Designing a nanobody against Elf1

One lysine stands out in the largely hydrophobic binding site on transcription elongation factor Elf1 from Acidobacteriaceae. It sits on a strand that pairs with the starting nanobody's third binding loop, CDR3, and forms a salt bridge with that loop. Nearby, a target helix lies against CDR3, CDR1 and the framework. All structures and changes in binding described here are computed, not measured.

Target sequence: MPIDYERMLQYKTPLRCPDCGEQTFQTDAVLLSPSNLVEAECTNCGHPLTEEEIASQVSSITLGALKDMLAQ

Starting nanobody: QVKLEESGGGSVQTGGSLRLTCAASGRTDSIYLMGWFRQAPGKEREFVSGINRNGVVTGYADSVKGRFTISRDNAKNTVDLQMNSLKPEDTAIYYCAALAVTLDGLYLVVYPYWGQGTQVTVSS

The predicted pose of the binder on its target:
């Protein structure tokens, strides 16, 4: 089955700082992936992202996407 | 890209057991959730069970709880569905599904992938 890119845009959410809520980070990573953003720092408050915090945001969007695909 | 291939389907009598396997290939490091759906003739596709990349089961449909068990083998990149105490109502095409997650800028983006399906038939 071909990927429906228009439907996939509904499953896009900003990665956010858990302390201040801003979507602004700095990192040395060359290739951006959820796993490569560990220790990236929020440019607003300095909070360094942990593996657990990134995994939590990933889990939330994947469960949300699954529920939306099953919507009654 | 991710590719999913199901195997293990077939015919069995009521009360029997089958084990389905979904093998993932390609960019499997991007997969965060895998699971099984099924579609019986004339009905809509329904969720059966899911499992995350850490091996934590995310759920079972009420109709299969206690009879079906989902498990994951990280070394083989496979997810299995053990189906026990099968009933005629379990007759369906079973589809493996995966949700991959990547970044587009600072946005988390989810990509769904589906297998081709495998037939399970449970006779009286």
């Amino acid at each position: 089955m071909p990927i429906d890119y228009e439907r996939m845009l509904q499953y896009k959410t900003p990665l956010r700082c858990p302390d201040c809520g801003e979507q602004t980070f700095q990192t040395d990573a060359v290739l951006l992936s959820p796993s490569n953003l560990v220790e990236a720092e929020c440019t607003n408050c300095g909070h360094p992202l942990t593996e657990e915090e990134i995994a939590s945001q990933v889990s939330s969007i994947t469960l949300g996407a699954l529920k939306d695909m099953l919507a009654q | 890209q991710v590719k999913l291939e199901e195997s293990g389907g077939g015919s069995v009598q009521t009360g029997g057991s089958l084990r389905l396997t979904c093998a993932a290939s390609g960019r499997t490091d991007s997969i965060y959730l895998m699971g099984w759906f099924r579609q019986a003739p004339g009905k809509e596709r329904e969720f059966v069970s899911g499992i995350n990349r850490n091996g934590v089961v995310t759920g079972y449909a009420d109709s299969v709880k206690g009879r079906f068990t989902i498990s994951r083998d990280n070394a083989k990149n496979t997810v299995d569905l053990q189906m026990n105490s099968l009933k005629p109502e379990d007759t369906a095409i079973y589809y493996c599904a995966a949700l991959a997650v990547t970044l587009d800028g600072l946005y988390l983006v989810v990509y769904p992938y589906w297998g081709q399906g495998t037939q399970v038939t449970v006779s009286s």

Each trial mutates the parent sequence, the best design so far, and is compared with it.

1. How do Y32F, L103G and Y107K change affinity? Binder Tyr32 in CDR1 touches target Val58. In CDR3, Leu103 rests on target Leu32, Ser33, Pro34 and Leu37, while Tyr107 covers target Lys12 to Pro14. Predicted affinity falls sharply. No reliable pose emerges, perhaps because glycine removes a hydrophobic anchor and the new lysine brings like charges together.

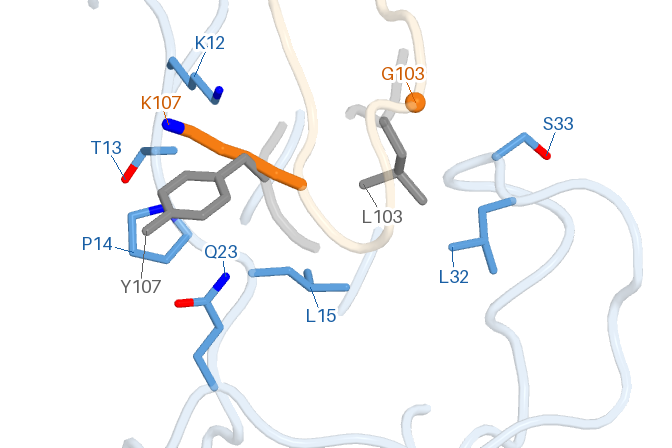
L103G and Y107K, laid onto the parent's pose near target Lys12, Pro14 and Leu32, with old side chains gray, new ones orange and target residues blue. These views use one predicted model apiece and draw its polar contacts as dashes; the text follows the consensus of the predictions, so the two can differ.

2. Do T58S, Y107H and L108S disrupt association? Binder Thr58 in CDR2 has no lasting contact, Tyr107 lies along the target strand, and Leu108 bonds to target Thr13 through its backbone while touching Leu15, Gln57, Val58 and Ile61. Yes, severe disruption is predicted. The binder cannot be placed with confidence, and the smaller, more polar residues at 107 and 108 probably sacrifice packing.

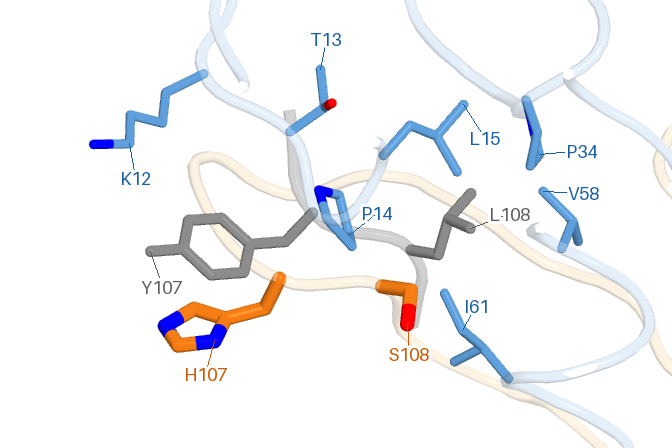
L108S and Y107H near target Lys12, Leu15, Val58 and Ile61.

3. Is binding tighter or looser after L103E and G105D? Binder Leu103 covers the patch around target Pro34, and Gly105 grazes target Leu32. It is predicted to be far looser. No convincing complex forms, plausibly because two carboxylates are costly to bury against nonpolar residues.

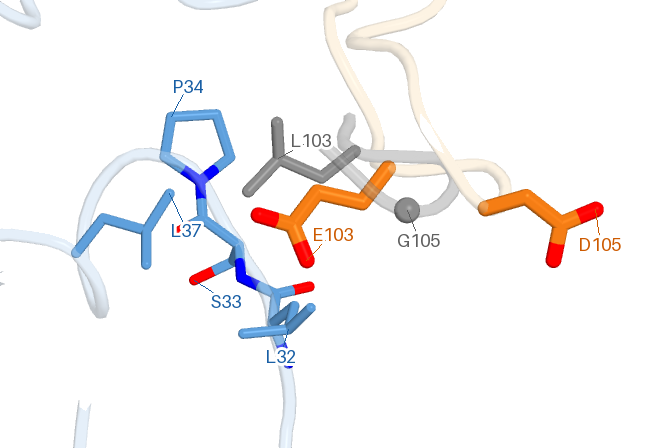
L103E and G105D, laid onto the parent's pose beside target Leu32, Pro34 and Leu37.

4. Suppose Y111N and P112A enter CDR3: what happens to binding? Binder Tyr111 leans on target Met8, and Pro112 brushes target Met8 and Met69. Predicted binding increases, and both mutations join the parent sequence. Asn111 hydrogen-bonds to target Gln10, while Ala112 touches target Leu9 and Met69 and makes a backbone hydrogen bond with Leu9. Binder Leu103 also gains a backbone bond to target Leu32. Alanine has the amide hydrogen that proline lacks, which may extend the pairing, though either mutation could be responsible for the gain.

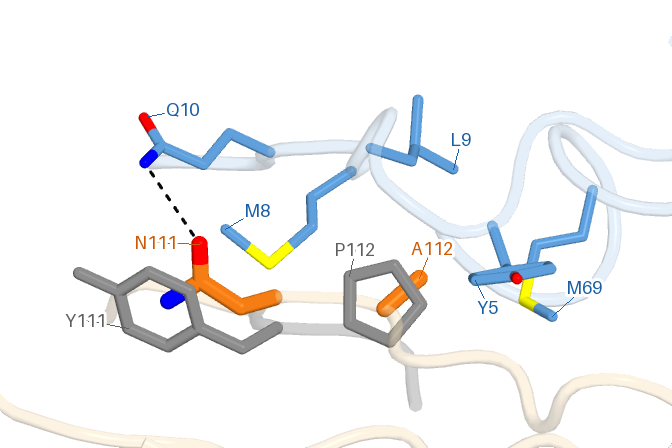
P112A and Y111N with target Met8, Leu9, Gln10 and Met69.

5. What happens when the binder carries L106G and L108P? Its Leu106 touches target Thr24 and Phe25, its Leu108 meets target Leu15, Pro34, Gln57 and Val58, and their backbones bond to target Leu15 and Thr13 respectively. Binding is expected to deteriorate. The pose shifts: Pro108 takes over the bond to target Leu15, Gly106 has almost no contact, and binder Tyr107 leaves target Lys12 and Thr13. The strand pairing seems to slip out of register.

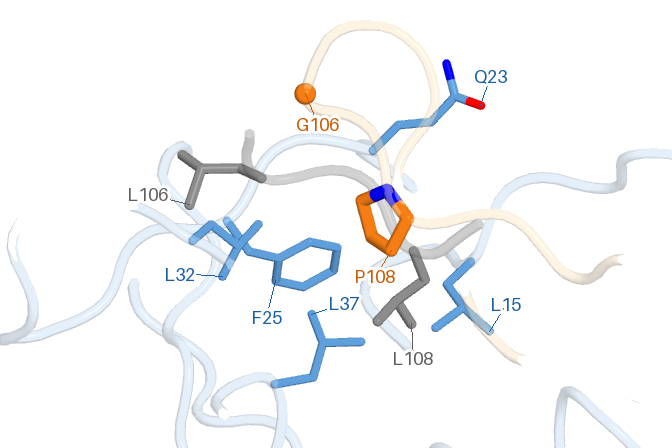
L108P and L106G near target Leu15, Phe25 and Leu37, with the old binder laid onto the new pose.

6. Do G105R, V110I and Y113T make a better binder? In CDR3, Gly105 skims target Leu31, Tyr113 touches target Met8, and Val110 pairs with the backbone of target Tyr11 while nestling against Tyr11, Ile61 and Ala65. No, the prediction is a much worse one. With no dependable pose the cause is unclear, though isoleucine may overfill the valine's space.

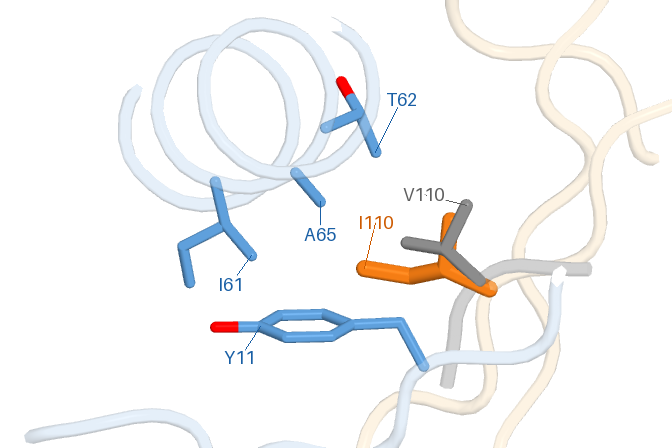
V110I among target Tyr11, Ile61, Thr62 and Ala65.

7. How do T102A, D104V and V110I affect affinity? Binder Thr102 lightly touches target Leu32 and Pro34, Asp104 makes the salt bridge with target Lys12, and Val110 sits between the target's strand and helix. Computed affinity drops steeply, and no pose is trustworthy. Valine cannot keep the salt bridge, and V110I is again suspect, but neither is tested alone.

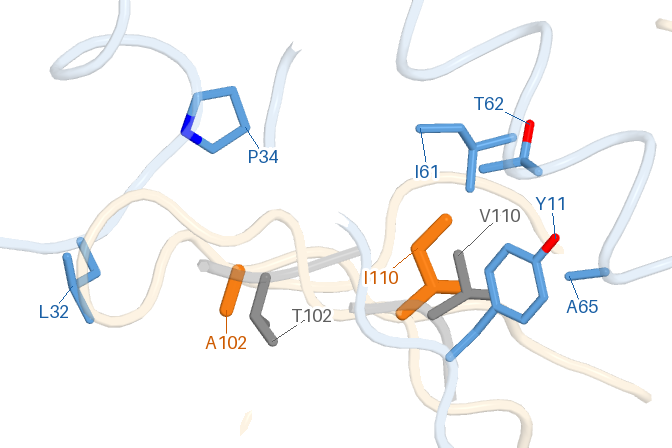
V110I and T102A near target Tyr11, Leu32, Pro34 and Ile61.

8. Do L103I and N111S disrupt association? Binder Leu103 spans target Leu31 to Pro34 and Leu37, and Asn111 hydrogen-bonds to target Gln10. Yes, modelled association weakens. Ile103 loses target Leu37 and the backbone bond to Leu32, and Ser111 finds no stable partner. Branching next to the backbone may fit poorly at 103, but the two effects cannot be separated.

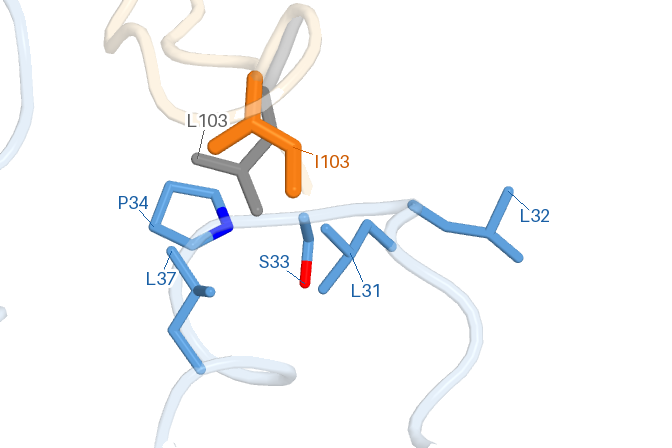
L103I against target Leu31, Leu32, Pro34 and Leu37.

9. Tighter or looser after V101F and L106Q? Binder Val101 lies against target Pro34 and Val58, and Leu106 against target Thr24 and Phe25. Much looser, by prediction. The binder's placement becomes uncertain. Phenylalanine may be too bulky for the valine's niche, and glutamine may be too polar beside the target's aromatic ring.

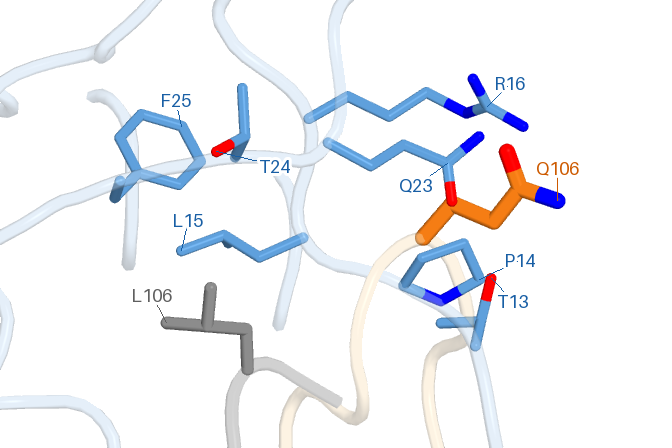
L106Q, laid onto the parent's pose near target Leu15, Thr24 and Phe25.

10. If Y32D, L106Y and N111S are introduced, what happens to binding? Binder Tyr32 touches target Val58, Leu106 rests on target Thr24 and Phe25, and Asn111 bonds to target Gln10. Computed binding increases, and all three are carried forward. Asp32 hydrogen-bonds to target Thr62. Tyr106 keeps the backbone bond to target Leu15, adds a hydrogen bond to the backbone of Phe25 and reaches Thr27, Leu31 and Leu37. Here Ser111 does bond to target Gloss-free Gln10, as asparagine does, so the new bonds at 32 and 106 are the likelier contributors.

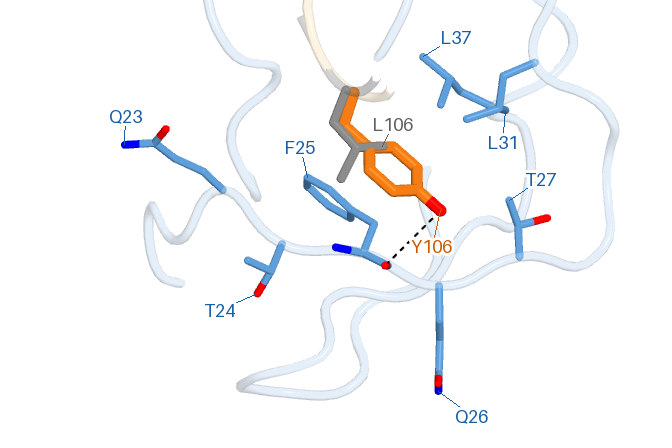
L106Y among target Phe25, Thr27, Leu31 and Leu37.

11. What becomes of binding with L33Y and D104N? Binder Leu33 in CDR1 only just reaches target Thr62 and Leu66, and Asp104 pairs with target Lys12. Binding is predicted to stay about level, so the parent sequence stands. Tyr33 settles on target Leu66, while Asn104 gives up the salt bridge. Either the bridge matters little or the added packing offsets its loss.

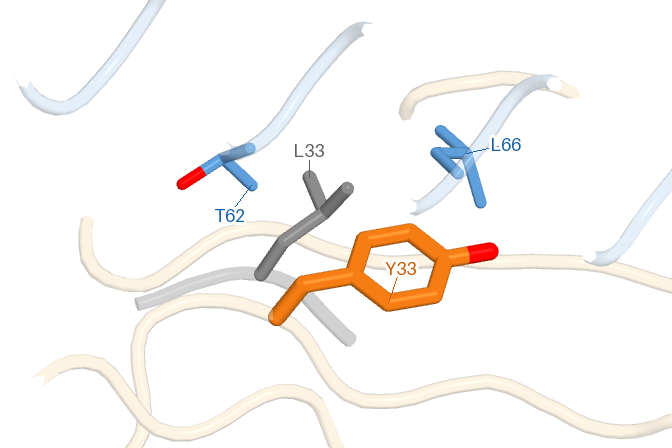
L33Y beside target Thr62 and Leu66.

12. Do T58F, L103F and Y106W improve the binder? Its Thr58 grazes target Leu66, Leu103 covers target Leu31 to Pro34 and Leu37, and Tyr106 bonds to the backbone of target Phe25. No, it is predicted to bind worse. Phe58 reaches target Leu63, but Phe103 keeps only target Pro34 and Leu37, and Trp106 loses the bond to target Phe25. Larger rings may fit this part of CDR3 poorly.

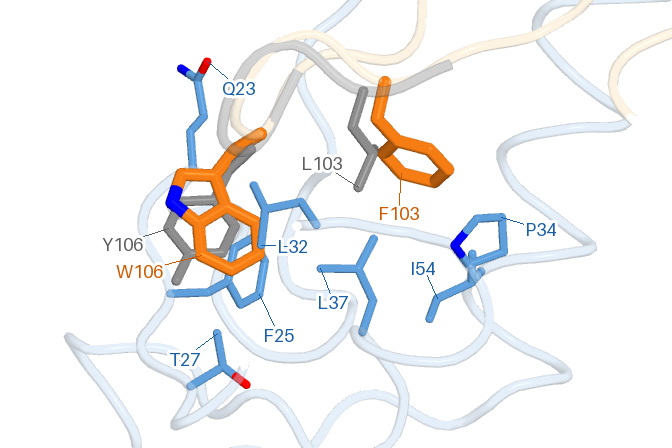
Y106W and L103F near target Phe25, Thr27, Pro34 and Leu37.

13. How do L99F and Y113H change affinity? Binder Leu99, early in CDR3, touches target Thr62, Ala65 and Met69, while Tyr113 now has no regular partner. They raise predicted affinity, and both enter the parent sequence. Phe99 keeps those contacts and adds target Leu66, and binder Thr58 gains target Leu63. His113 makes no lasting contact, so fuller coverage of the helix is the likelier explanation, though it is not isolated.

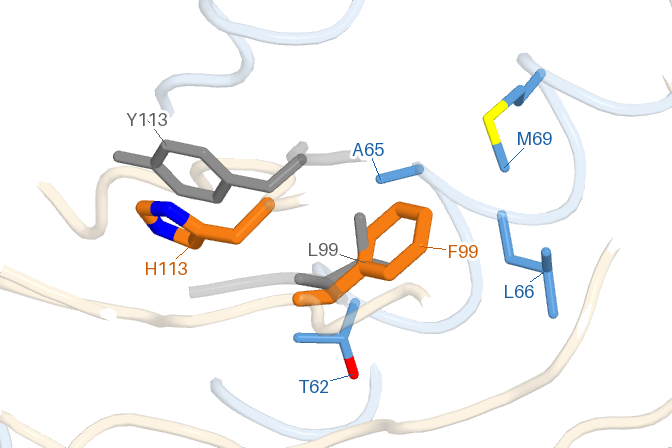
L99F and Y113H with target Thr62, Ala65, Leu66 and Met69.

14. Is association disrupted by L103V and H113M? Binder Leu103 holds the patch around target Pro34 and bonds to the backbone of Leu32, while binder His113 has no steady partner. Yes, predicted association suffers badly. Val103 touches the same residues but loses the backbone bond, and Met113 stays unengaged. Binder Tyr106 switches its hydrogen bond from target Phe25 to Thr27, and binder Leu108 leaves target Pro34. Valine may unsettle the loop, although methionine could also contribute.

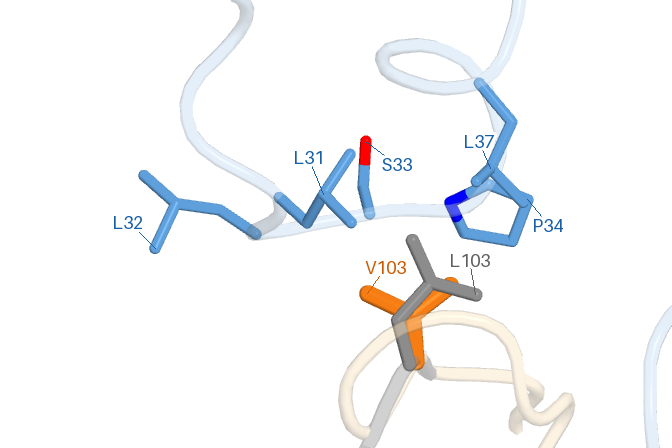
L103V against target Leu31, Leu32, Pro34 and Leu37.

15. Do D32Y, N52Y and T58I tighten or loosen binding? Binder Asp32 hydrogen-bonds to target Thr62. In CDR2, Asn52 has no consistent contact and Thr58 touches target Leu63. Modelled binding loosens. Tyr32, Tyr52 and Ile58 meet target Val58, Ser59 and Leu66 respectively, which perhaps fails to repay the lost hydrogen bond.

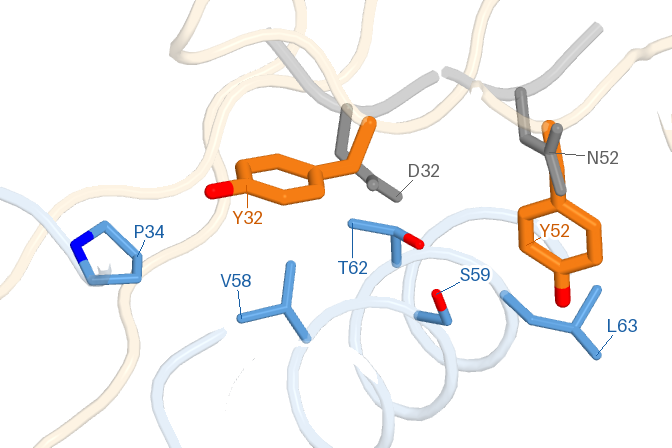
D32Y and N52Y near target Val58, Ser59 and Thr62.

16. Suppose the mutations are D32Y and H113M: what happens? Binder Asp32 touches target Val58 and bonds to Thr62, while binder His113 lacks a stable contact. Predicted binding decreases greatly. Tyr32 rests on target Pro34 and Val58 without that bond, Met113 brushes target Arg7, and binder Leu33, Arg45 and Thr58 each lose a contact. The missing bond may matter, and both variants with Met113 fare very poorly, though its own contacts do not explain why.

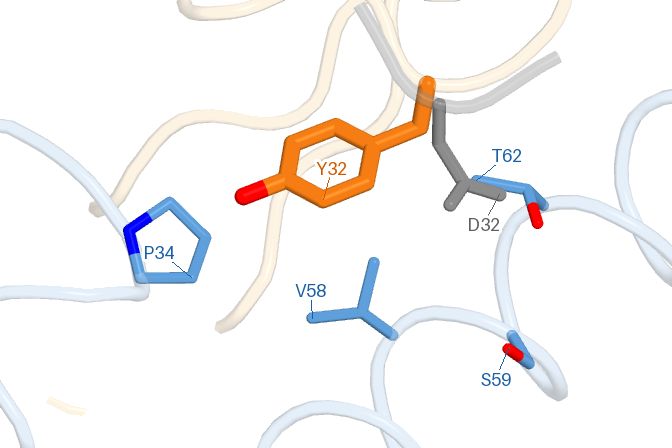
D32Y beside target Pro34, Val58 and Thr62.

17. What happens to binding when the nanobody carries L33R and Y107W? Its Leu33 lies on target Thr62 and Leu66, and its Tyr107 on target Lys12 to Pro14. Binding is expected to deteriorate drastically, and the parent sequence is kept. No credible pose remains. Arginine may put charge against a nonpolar helix face, and tryptophan may crowd the strand.

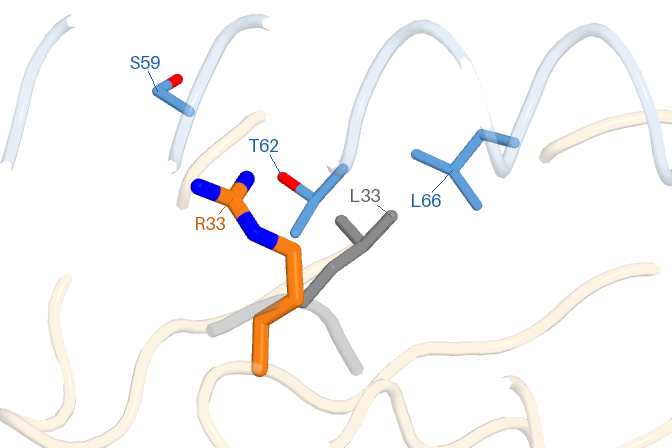
L33R near target Ser59, Thr62 and Leu66.

The best design comes from trial 13 and differs from the start by Y32D, L99F, L106Y, Y111S, P112A and Y113H. It is predicted to bind far better than the starting nanobody, with moderate confidence in the modelled interface.

Final sequence: QVKLEESGGGSVQTGGSLRLTCAASGRTDSIDLMGWFRQAPGKEREFVSGINRNGVVTGYADSVKGRFTISRDNAKNTVDLQMNSLKPEDTAIYYCAAFAVTLDGYYLVVSAHWGQGTQVTVSS

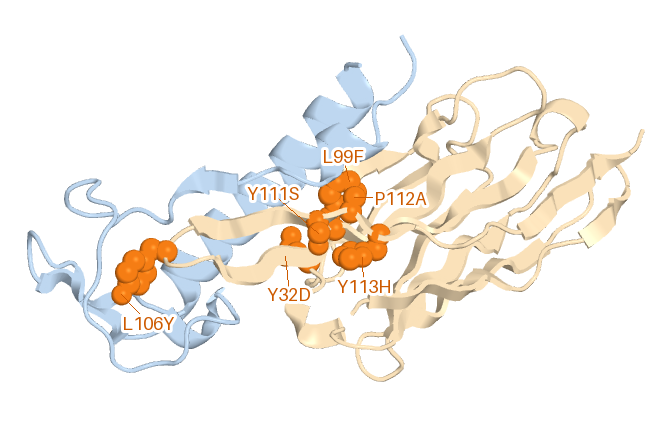
The final complex, with the target pale blue, the binder pale orange and side chains that differ from the start as orange spheres.

The predictions favor a CDR3 that pairs with the target's strand, with the backbones of binder positions 106, 108 and 110 bonding to target Leu15, Thr13 and Tyr11. Around that pairing they prefer closely fitted hydrophobic side chains: leucine at 103 and 108, valine at 101 and 110, and tyrosine at 107. Tyrosine also suits 106, where it combines packing with a hydrogen bond. Binder Asp104 meets target Lys12, but that salt bridge may be dispensable.

Along the target helix, the favored binder offers Asp32 as a hydrogen-bond acceptor for target Thr62, and a nonpolar surface made of Phe99, Leu33 and framework Phe37, Phe47 and Trp114. A small polar residue at 111 and alanine at 112 accompany predicted gains, though neither is among the final design's main contacts.

The predictions argue against replacing binder Leu103, even conservatively, against small residues or proline in place of the anchors at 106 and 108, and against charge beside nonpolar patches, extra bulk at 101 or 110, and methionine at 113. Because every trial combines mutations, each of these preferences is an inference.